# Nanobody substitutions against an asterid ubiquitin-like domain-containing protein

The target was a ubiquitin-like domain-containing protein from asterids.

Target sequence: MVRIHVKHGGGSDGDGEFLYDTETSSTIDEIAKDIIEIANLQSKIQCFAVEFESHLSKLQGDPKVMSLVRALSEATSYASKDQVIHNKPLSLYVLRNHTRNIEKEYLVTHSVMGLSSSNLQQFLSDLQILEENTVQLLWAGKELTRGKKLCDFIGRNEKTKIVIRLQSPIPPPASLTGGEKC

Starting nanobody, numbered sequentially rather than by an antibody scheme: QVQLVESGGGSVQAGGSLRLSCAASGNVPFLQAMGWFRQGPGKEREGVASIIIVNGDTYYTDSVKGRFTISQDNAKNTIYLQMNSLKPEDTAMYFCAGLGISGWSRRNEEGYAYWGRGTQVTVSS

Co-folded model of the target and the binder:
Amino acid sequence: MVRIHVKHGGGSDGDGEFLYDTETSSTIDEIAKDIIEIANLQSKIQCFAVEFESHLSKLQGDPKVMSLVRALSEATSYASKDQVIHNKPLSLYVLRNHTRNIEKEYLVTHSVMGLSSSNLQQFLSDLQILEENTVQLLWAGKELTRGKKLCDFIGRNEKTKIVIRLQSPIPPPASLTGGEKC
Amino acid sequence: QVQLVESGGGSVQAGGSLRLSCAASGNVPFLQAMGWFRQGPGKEREGVASIIIVNGDTYYTDSVKGRFTISQDNAKNTIYLQMNSLKPEDTAMYFCAGLGISGWSRRNEEGYAYWGRGTQVTVSS
Repeated sequence: MVRIHVKHGGGSDGDGEFLYDTETSSTIDEIAKDIIEIANLQSKIQCFAVEFESHLSKLQGDPKVMSLVRALSEATSYASKDQVIHNKPLSLYVLRNHTRNIEKEYLVTHSVMGLSSSNLQQFLSDLQILEENTVQLLWAGKELTRGKKLCDFIGRNEKTKIVIRLQSPIPPPASLTGGEKC
Repeated sequence: QVQLVESGGGSVQAGGSLRLSCAASGNVPFLQAMGWFRQGPGKEREGVASIIIVNGDTYYTDSVKGRFTISQDNAKNTIYLQMNSLKPEDTAMYFCAGLGISGWSRRNEEGYAYWGRGTQVTVSS
């Protein structure tokens, strides 16, 4: 298994990173699909936590609020860049489950927070996501092009470790990714 | 809000041991992790050790690995730092810190929203 260290986000402070395991025989298309979705789910979890923390801290003691707090805490502890420190790749399946659980708990809790279900839809529509068809995968300044296999670039040594940076041709908005906000 | 209260600091000879405690109160469910930072004389504050509350996963800075052990007692909302084989360079003010639910890394003080007042550890040669 080739271990890929994926980096994404603003780039100035390493805001988003994770590990991804694949094979040298995998296509760039398969790899891109997985790592872009992982990156988007990682960013979404962080954005939920940043956006909701102040609302939730005002409502301590409400059981519905505490359920959403637990869901966010479990998701952020899993999805944080501590996984890179511990040499553990992120699972797309686990990330999807965390995201789904947060959204489910939000639907139960939003009225207590003074928010509507439409506030979630507006928040999600404002969230900057990486578009699968336009995002570049950069390895050592070189684009890994769709339609080819990973081994076409790095060879067939399954013990290879590489860094890939995800880069969008559209500049990211300054809205939600500075400091504590996405 | 969360309040953090440290105890267990003091003076000890090089090679000795100390155990620090930090009790959390208030909105404890808003803590994703707890940890210890330290600030030596004329130095910037640095991370020492941390623990994820929900699963007990630990992190240590390299200079304390094998000598320091972080642990938790969730029934008491308390973490501990067992410090063995102490060296003069371990002399610092030790701060308990709490990582909020929006925190993204345990290593750096960024994201740590809650801080204790600190407890002094002095190691004489």

All structures and outcomes here came from a prediction model, and real binding may differ.

## Gly111 to Tyr

Changing Gly111 to Tyr in CDR3 improved the modelled interface. Neither residue made steady contact with the target, but new hydrogen bonds appeared elsewhere, from binder Gln32 to the backbone of target Ser77 and from binder Ser105 to target Asp82. The benefit was probably indirect, perhaps because replacing a flexible glycine helped settle the loop. This mutant became the parent sequence, the best design so far and the basis for further substitutions.

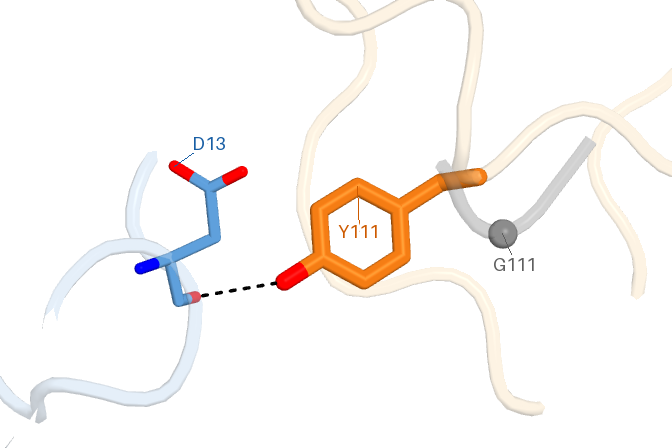
Gly111 to Tyr with target Asp13, showing the old side chain in gray, the new one in orange and the target in blue. These views use one predicted model apiece and draw its polar contacts as dashes; the description keeps to bonds found in a majority of the models.

## Ser102 to Lys and Arg106 to His

With Ser102 to Lys and Arg106 to His, both in CDR3, the modelled interface deteriorated sharply, and the nanobody could not be placed reliably. Ser102 had rested against target Ala49 and Val50 while hydrogen bonding to Glu53, and Arg106 had formed a salt bridge with target Asp82. Lysine may have been too long for the serine's site, and mostly uncharged histidine is a poor salt bridge partner, but the two effects could not be separated. The parent sequence was kept.

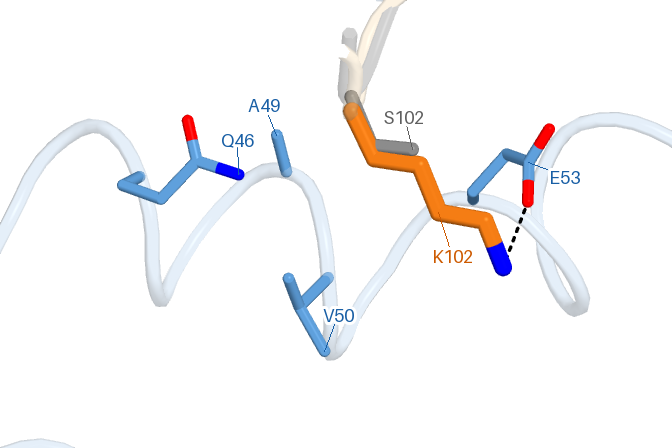
Ser102 to Lys with target Gln46, Ala49, Val50 and Glu53.

## Phe30 to Leu, Val54 to Thr and Ser102 to Asp

This mutant combined Phe30 to Leu in CDR1, Val54 to Thr in CDR2 and Ser102 to Asp in CDR3, and its modelled interface deteriorated severely. No dependable pose emerged. In the parent sequence, Phe30 lay against target Leu56, Ser57, Met66 and Val69, and Val54 against target Glu74. Aspartate was a plausible culprit, since it would put a negative charge where serine had hydrogen bonded to target Glu53, though it was not tested alone. None of the substitutions was retained.

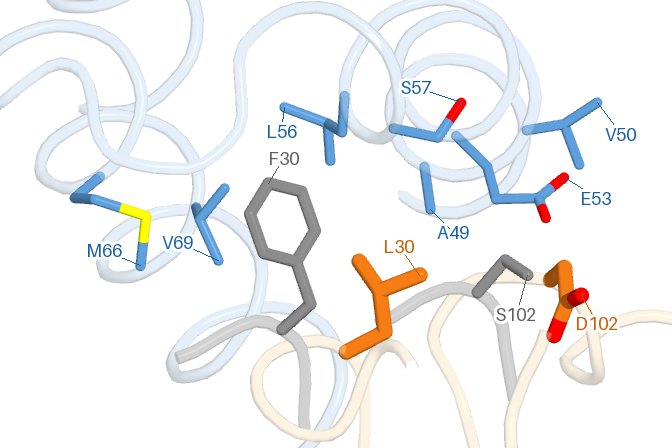
Phe30 to Leu and Ser102 to Asp with target Ala49, Val50, Glu53, Leu56, Ser57, Met66 and Val69.

## Ile101 to Leu, Arg106 to Ala and Tyr111 to Asp

Ile101 to Leu, Arg106 to Ala and Tyr111 to Asp, all in CDR3, together made the modelled interface deteriorate. Leu101 still touched target Glu53, Leu72 and Ser73 but lost the backbone hydrogen bond to Thr76. Ala106 kept a backbone hydrogen bond to target Asp82 without the salt bridge, and Asp111, like the tyrosine, had no lasting contact.

Elsewhere, binder Gln32 and Ile52 lost packing around target Thr76 and Ser77, although Gln32 and Ser102 each gained a hydrogen bond. Removing the previously helpful tyrosine may have contributed to the decline. The parent sequence stayed unchanged.

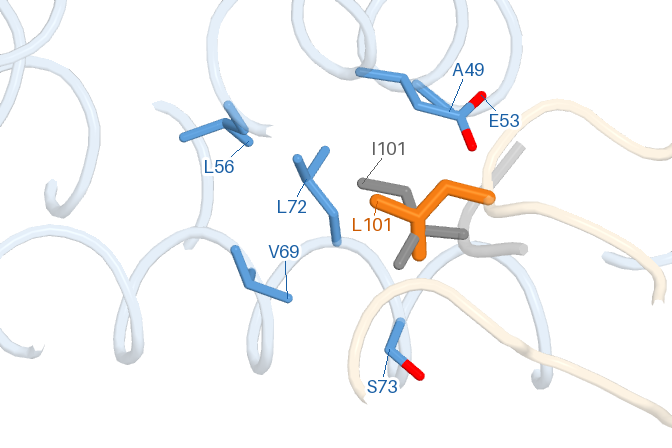
Ile101 to Leu with target Ala49, Glu53, Leu56, Val69, Leu72 and Ser73.

## Phe30 to Leu and Arg107 to Ile

Pairing Phe30 to Leu in CDR1 with Arg107 to Ile in CDR3 improved the modelled interface. The smaller Leu30 stayed against target Leu56 and Ser57 but no longer reached Met66 or Val69. Arg107 had touched only target Ile85, whereas Ile107 also packed against Asp82 and His86. A compact hydrophobic side chain may have suited that helical surface better, though neither substitution was isolated.

The gain came despite binder Arg106 losing its salt bridge to target Asp82, suggesting that this ion pair was dispensable. Both substitutions entered the parent sequence.

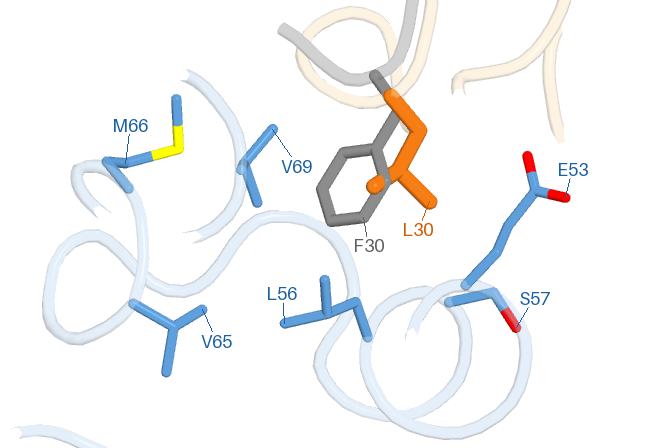
Phe30 to Leu with target Glu53, Leu56, Ser57, Val65, Met66 and Val69.

## Gly100 to Phe, Ser102 to Pro and Ile107 to Leu

After Gly100 to Phe, Ser102 to Pro and Ile107 to Leu in CDR3, the modelled interface deteriorated drastically, leaving no trustworthy pose. Gly100 had only grazed target Glu53, and there may have been no room for a ring. Proline removed the Ser102 hydroxyl that bonded to the same glutamate and would also constrain the backbone. Leucine changed the shape presented to target Asp82, Ile85 and His86. Any of these could have mattered, and all were discarded.

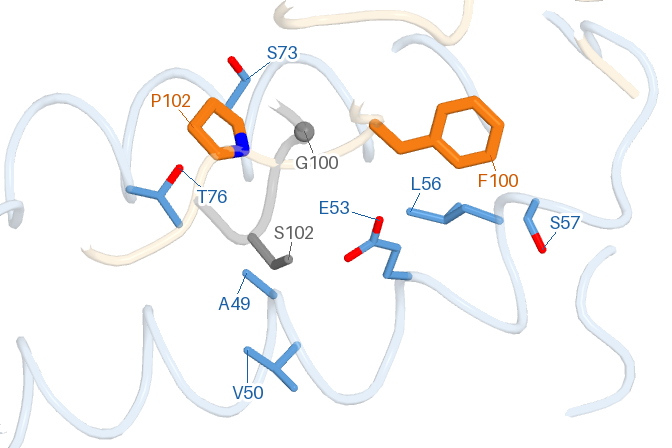
Ser102 to Pro and Gly100 to Phe with target Ala49, Val50, Glu53, Leu56, Ser57, Ser73 and Thr76.

## Pro29 to Gln, Gly103 to Lys and Trp104 to Gln

Pro29 to Gln in CDR1, with Gly103 to Lys and Trp104 to Gln in CDR3, caused the modelled interface to deteriorate. Trp104 had covered target Gln42, Ile45, Gln46, Thr76, Ala79, Ser80 and Lys81. Glutamine packed only against Gln46 and Lys81, although its backbone still bonded to Lys81 and gained a bond to Ser80. Gln29 traded contact with target Met66 for packing against Gln60 and a hydrogen bond to the Leu56 backbone. Lys103, like the glycine, hardly engaged the target.

Elsewhere, CDR3 gained hydrogen bonds while CDR1 lost contacts. The likeliest reading was that the new polar contacts could not replace the broad indole surface. The parent sequence was retained.

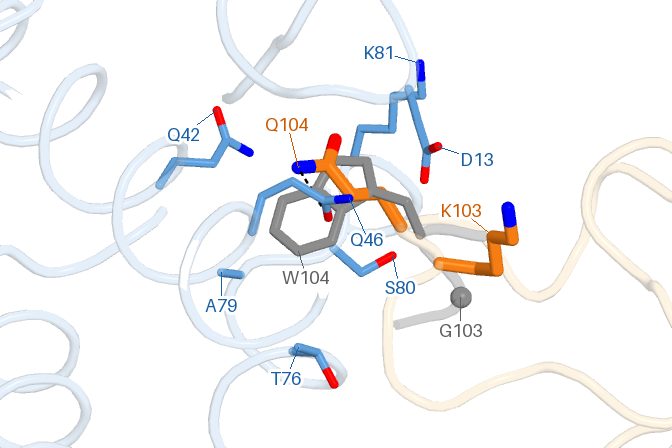
Trp104 to Gln and Gly103 to Lys with target Asp13, Gln42, Gln46, Thr76, Ala79, Ser80 and Lys81.

## Gly100 to Glu

On its own, Gly100 to Glu in CDR3 made the modelled interface deteriorate sharply. No reliable placement was found. With the glycine lying beside target Glu53, glutamate could have brought both crowding and charge repulsion, or disturbed a backbone shape that needed glycine. A residue with almost no contact could thus still be important, and Gly100 stayed.

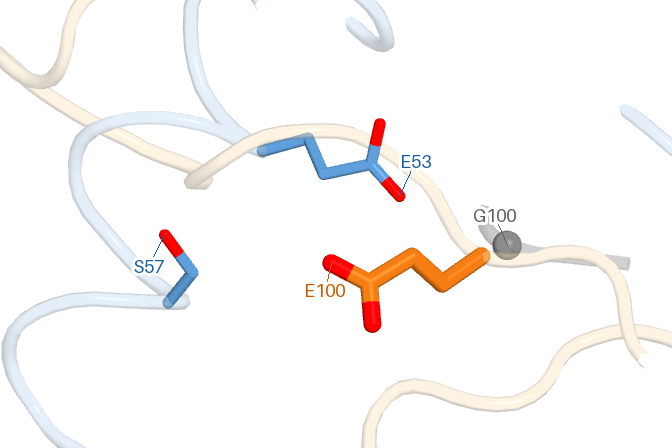
Gly100 to Glu, laid onto the parent sequence's pose, with target Glu53 and Ser57.

## Leu30 to Phe and Gln32 to Asn

The CDR1 pair Leu30 to Phe and Gln32 to Asn produced a large deterioration in the modelled interface. Phe30 actually touched more of the target, adding Gln60, Met66 and Val69 to Leu56 and Ser57. The shorter Asn32 kept the hydrogen bond to target Thr76 but engaged Ser73 in place of Ser77, and binder Asn27 lost its bond to the target Ser57 backbone. The amide's reduced reach may have mattered, but the contacts did not explain so large a decline. Neither substitution was kept.

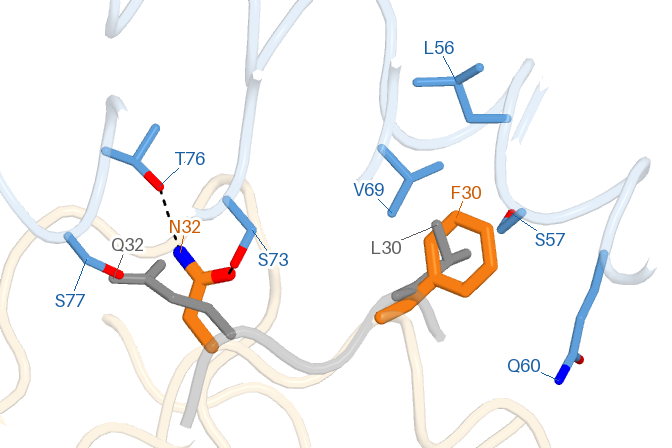
Leu30 to Phe and Gln32 to Asn with target Leu56, Ser57, Gln60, Val69, Ser73, Thr76 and Ser77.

## Ile101 to Leu

Ile101 to Leu alone, in CDR3, left the modelled interface essentially unchanged. Leucine preserved the backbone hydrogen bond to target Glu53 and the packing against Glu53 and Val69. It exchanged target Leu72 for Ser73 and gave up the backbone bond to Thr76. The site apparently accepted either isomer, and the parent sequence kept isoleucine.

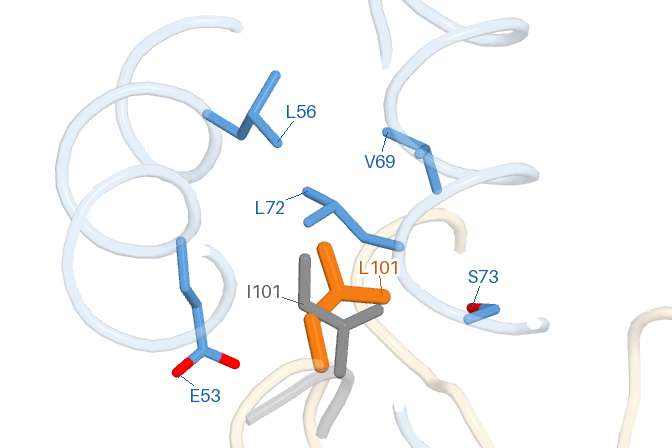
Ile101 to Leu with target Glu53, Leu56, Val69, Leu72 and Ser73.

## Leu30 to Val, Gly100 to Asp and Tyr111 to Arg

For the mutant carrying Leu30 to Val in CDR1 plus Gly100 to Asp and Tyr111 to Arg in CDR3, the modelled interface deteriorated heavily. Its pose was too uncertain to interpret. Aspartate again placed an acid near target Glu53, echoing the glutamate mutant. Valine also shortened the side chain facing target Leu56 and Ser57, and arginine put a positive charge where tyrosine had brushed target Lys81. The parent sequence remained as it was.

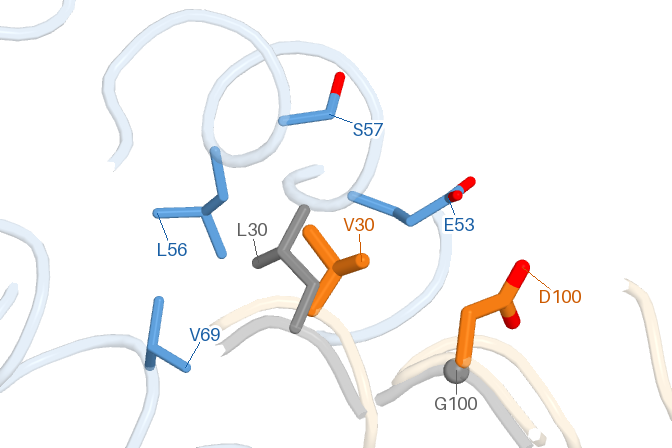
Leu30 to Val and Gly100 to Asp with target Glu53, Leu56, Ser57 and Val69.

## Pro29 to Phe, Ile101 to Leu and Arg106 to Ala

Combining Pro29 to Phe in CDR1 with Ile101 to Leu and Arg106 to Ala in CDR3 improved the modelled interface. Proline had touched only target Met66, whereas Phe29 spread across Leu56, Leu59, Gly61 and Met66, a largely nonpolar patch suited to an aromatic ring. Leu101 stayed against target Glu53 and Val69. Ala106 preserved the backbone bond to target Asp82, which was all the arginine had still been making.

Binder Asn27 and Gln32 lost hydrogen bonds to the target backbone, yet the mutant came out ahead. Since Leu101 had been neutral alone, Phe29 was the likeliest contributor, although a role for Ala106 could not be excluded. All three joined the parent sequence.

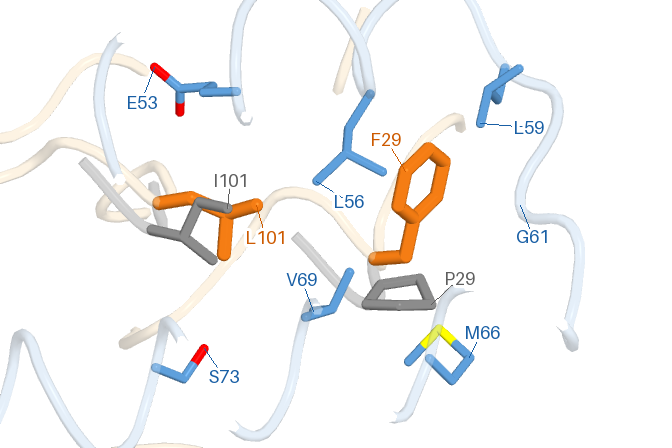
Ile101 to Leu and Pro29 to Phe with target Glu53, Leu56, Leu59, Gly61, Met66, Val69 and Ser73.

## Tyr59 to Gln, Leu101 to Val and Ile107 to Leu

Tyr59 to Gln in CDR2, alongside Leu101 to Val and Ile107 to Leu in CDR3, made the modelled interface deteriorate greatly. Gln59 kept the tyrosine's contact with target His86 and added hydrogen bonds to Asp82 and His86. However, the shorter Val101 lost target Val69, despite regaining the backbone bond to Thr76, and Leu107 left target Asp82 and Ile85 altogether. Binder Phe29 also slipped off target Leu56 and Met66. Lost packing seemed to outweigh the added hydrogen bonds, and the mutant was set aside.

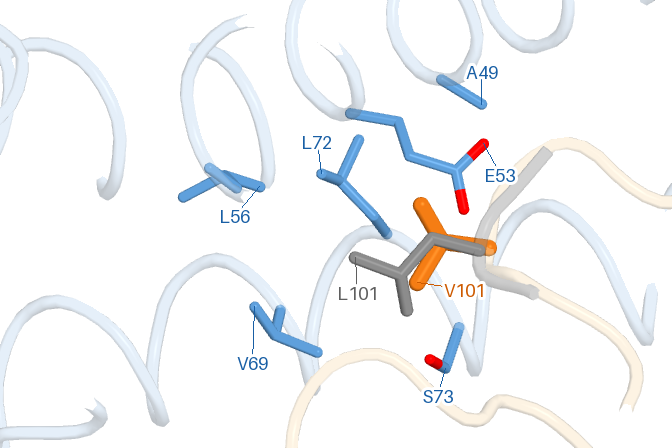
Leu101 to Val with target Ala49, Glu53, Leu56, Val69, Leu72 and Ser73.

## Gln32 to Asn, Ile107 to Arg and Asn108 to Glu

With Gln32 to Asn in CDR1 and Ile107 to Arg and Asn108 to Glu in CDR3, the modelled interface deteriorated. Asn32 again engaged target Ser73 while keeping its bond to Thr76. Arg107 touched target Ile85 but no longer Asp82, and binder Ile52 and Val54 lost target Ser77 and Arg70, respectively. Glu108 formed a salt bridge with target Lys81 where asparagine had made no steady contact, but this apparently did not offset the other changes. The parent sequence stood.

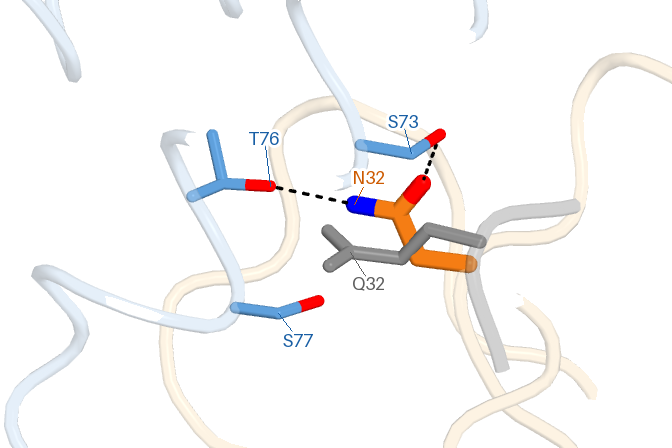
Gln32 to Asn with target Ser73, Thr76 and Ser77.

## Ser105 to Thr

Ser105 to Thr, a single substitution in CDR3, led the modelled interface to deteriorate. Both hydroxyls hydrogen bonded to target Asp82, so the differences lay nearby. Binder Trp104 exchanged its packing against target Ser80 for a backbone hydrogen bond, and binder Tyr111 lost contact with target Lys81. The extra methyl group may have nudged the loop out of position. Serine was kept.

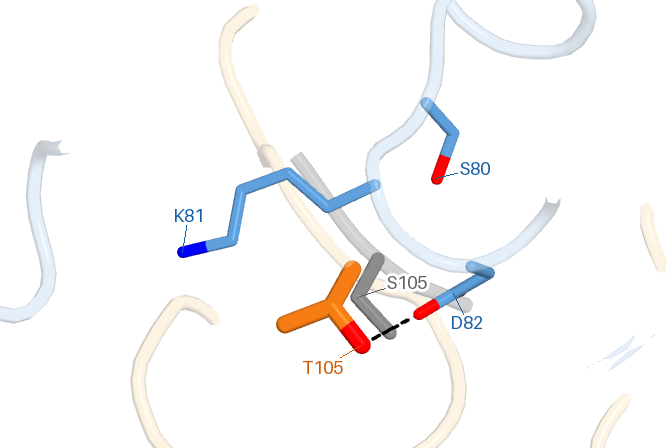
Ser105 to Thr with target Ser80, Lys81 and Asp82.

## Phe29 to Pro and Tyr111 to Leu

Reverting Phe29 to Pro in CDR1 while changing Tyr111 to Leu in CDR3 made the modelled interface deteriorate steeply. Pro29 retained only target Met66, giving up Leu56, Leu59 and Gly61, and Leu111 lacked the tyrosine's contact with target Lys81. Binder Trp104 also lost target Ile45 and Thr76, and binder Ile52 lost target Ser77, with small gains elsewhere. This supported the value of the aromatic pair without showing which ring mattered more. Neither substitution was adopted.

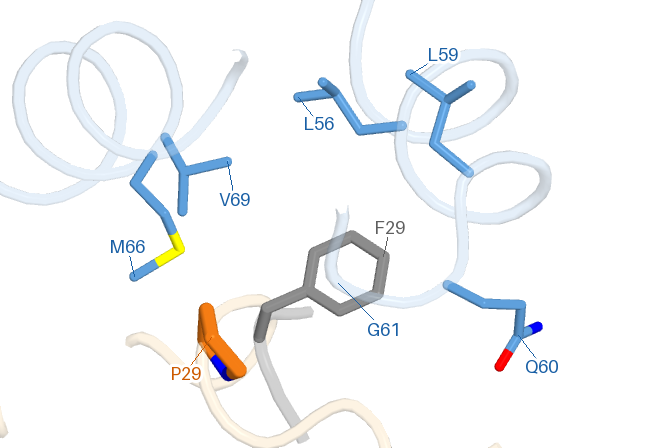
Phe29 to Pro with target Leu56, Leu59, Gln60, Gly61, Met66 and Val69.

## The resulting design and the target's preferences

The best design overall carried Pro29 to Phe, Phe30 to Leu, Ile101 to Leu, Arg106 to Ala, Arg107 to Ile and Gly111 to Tyr. Its modelled interface was confidently predicted and greatly improved over the start.

Final sequence: QVQLVESGGGSVQAGGSLRLSCAASGNVFLLQAMGWFRQGPGKEREGVASIIIVNGDTYYTDSVKGRFTISQDNAKNTIYLQMNSLKPEDTAMYFCAGLGLSGWSAINEEYYAYWGRGTQVTVSS

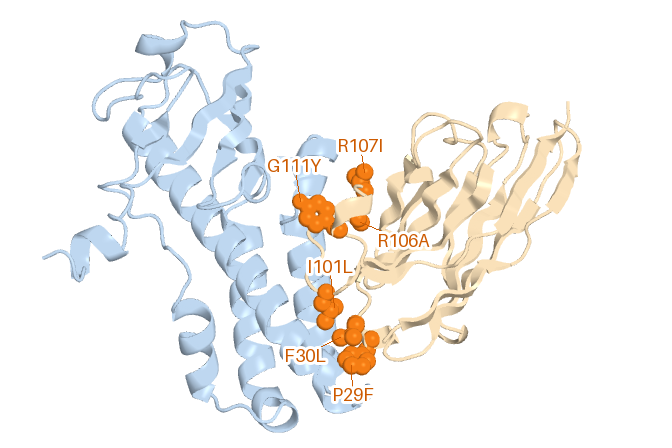
The whole final complex, with the target in pale blue, the binder in pale orange and side chains that differ from the start as orange spheres.

The predictions favored well-fitted hydrophobic side chains along the target's mostly helical surface, though many preferences rested on combined substitutions. In CDR1, that meant Phe29 over target Leu56, Leu59, Gly61 and Met66, with Leu30 beside it. In CDR3, it meant leucine or isoleucine at 101 near target Val69, Trp104 across the site spanning target Ile45 and Ala79, and Ile107 against target Asp82 and Ile85. Tyr111, the only substitution shown to help alone, ended up against target Lys81. CDR2 added packing through Ile52, Val54 and Tyr59.

Around the target's acidic residues, the predictions favored small side chains: binder Gly100 and Ser102 by target Glu53, and binder Ser105 by target Asp82. Position 106 needed no positive charge, and glutamine appeared preferable to asparagine at 32, facing target Thr76. The changes to avoid, by these predictions, were bulk or negative charge near target Glu53, branching at binder position 105, and trading broad packing for extra hydrogen bonds or salt bridges.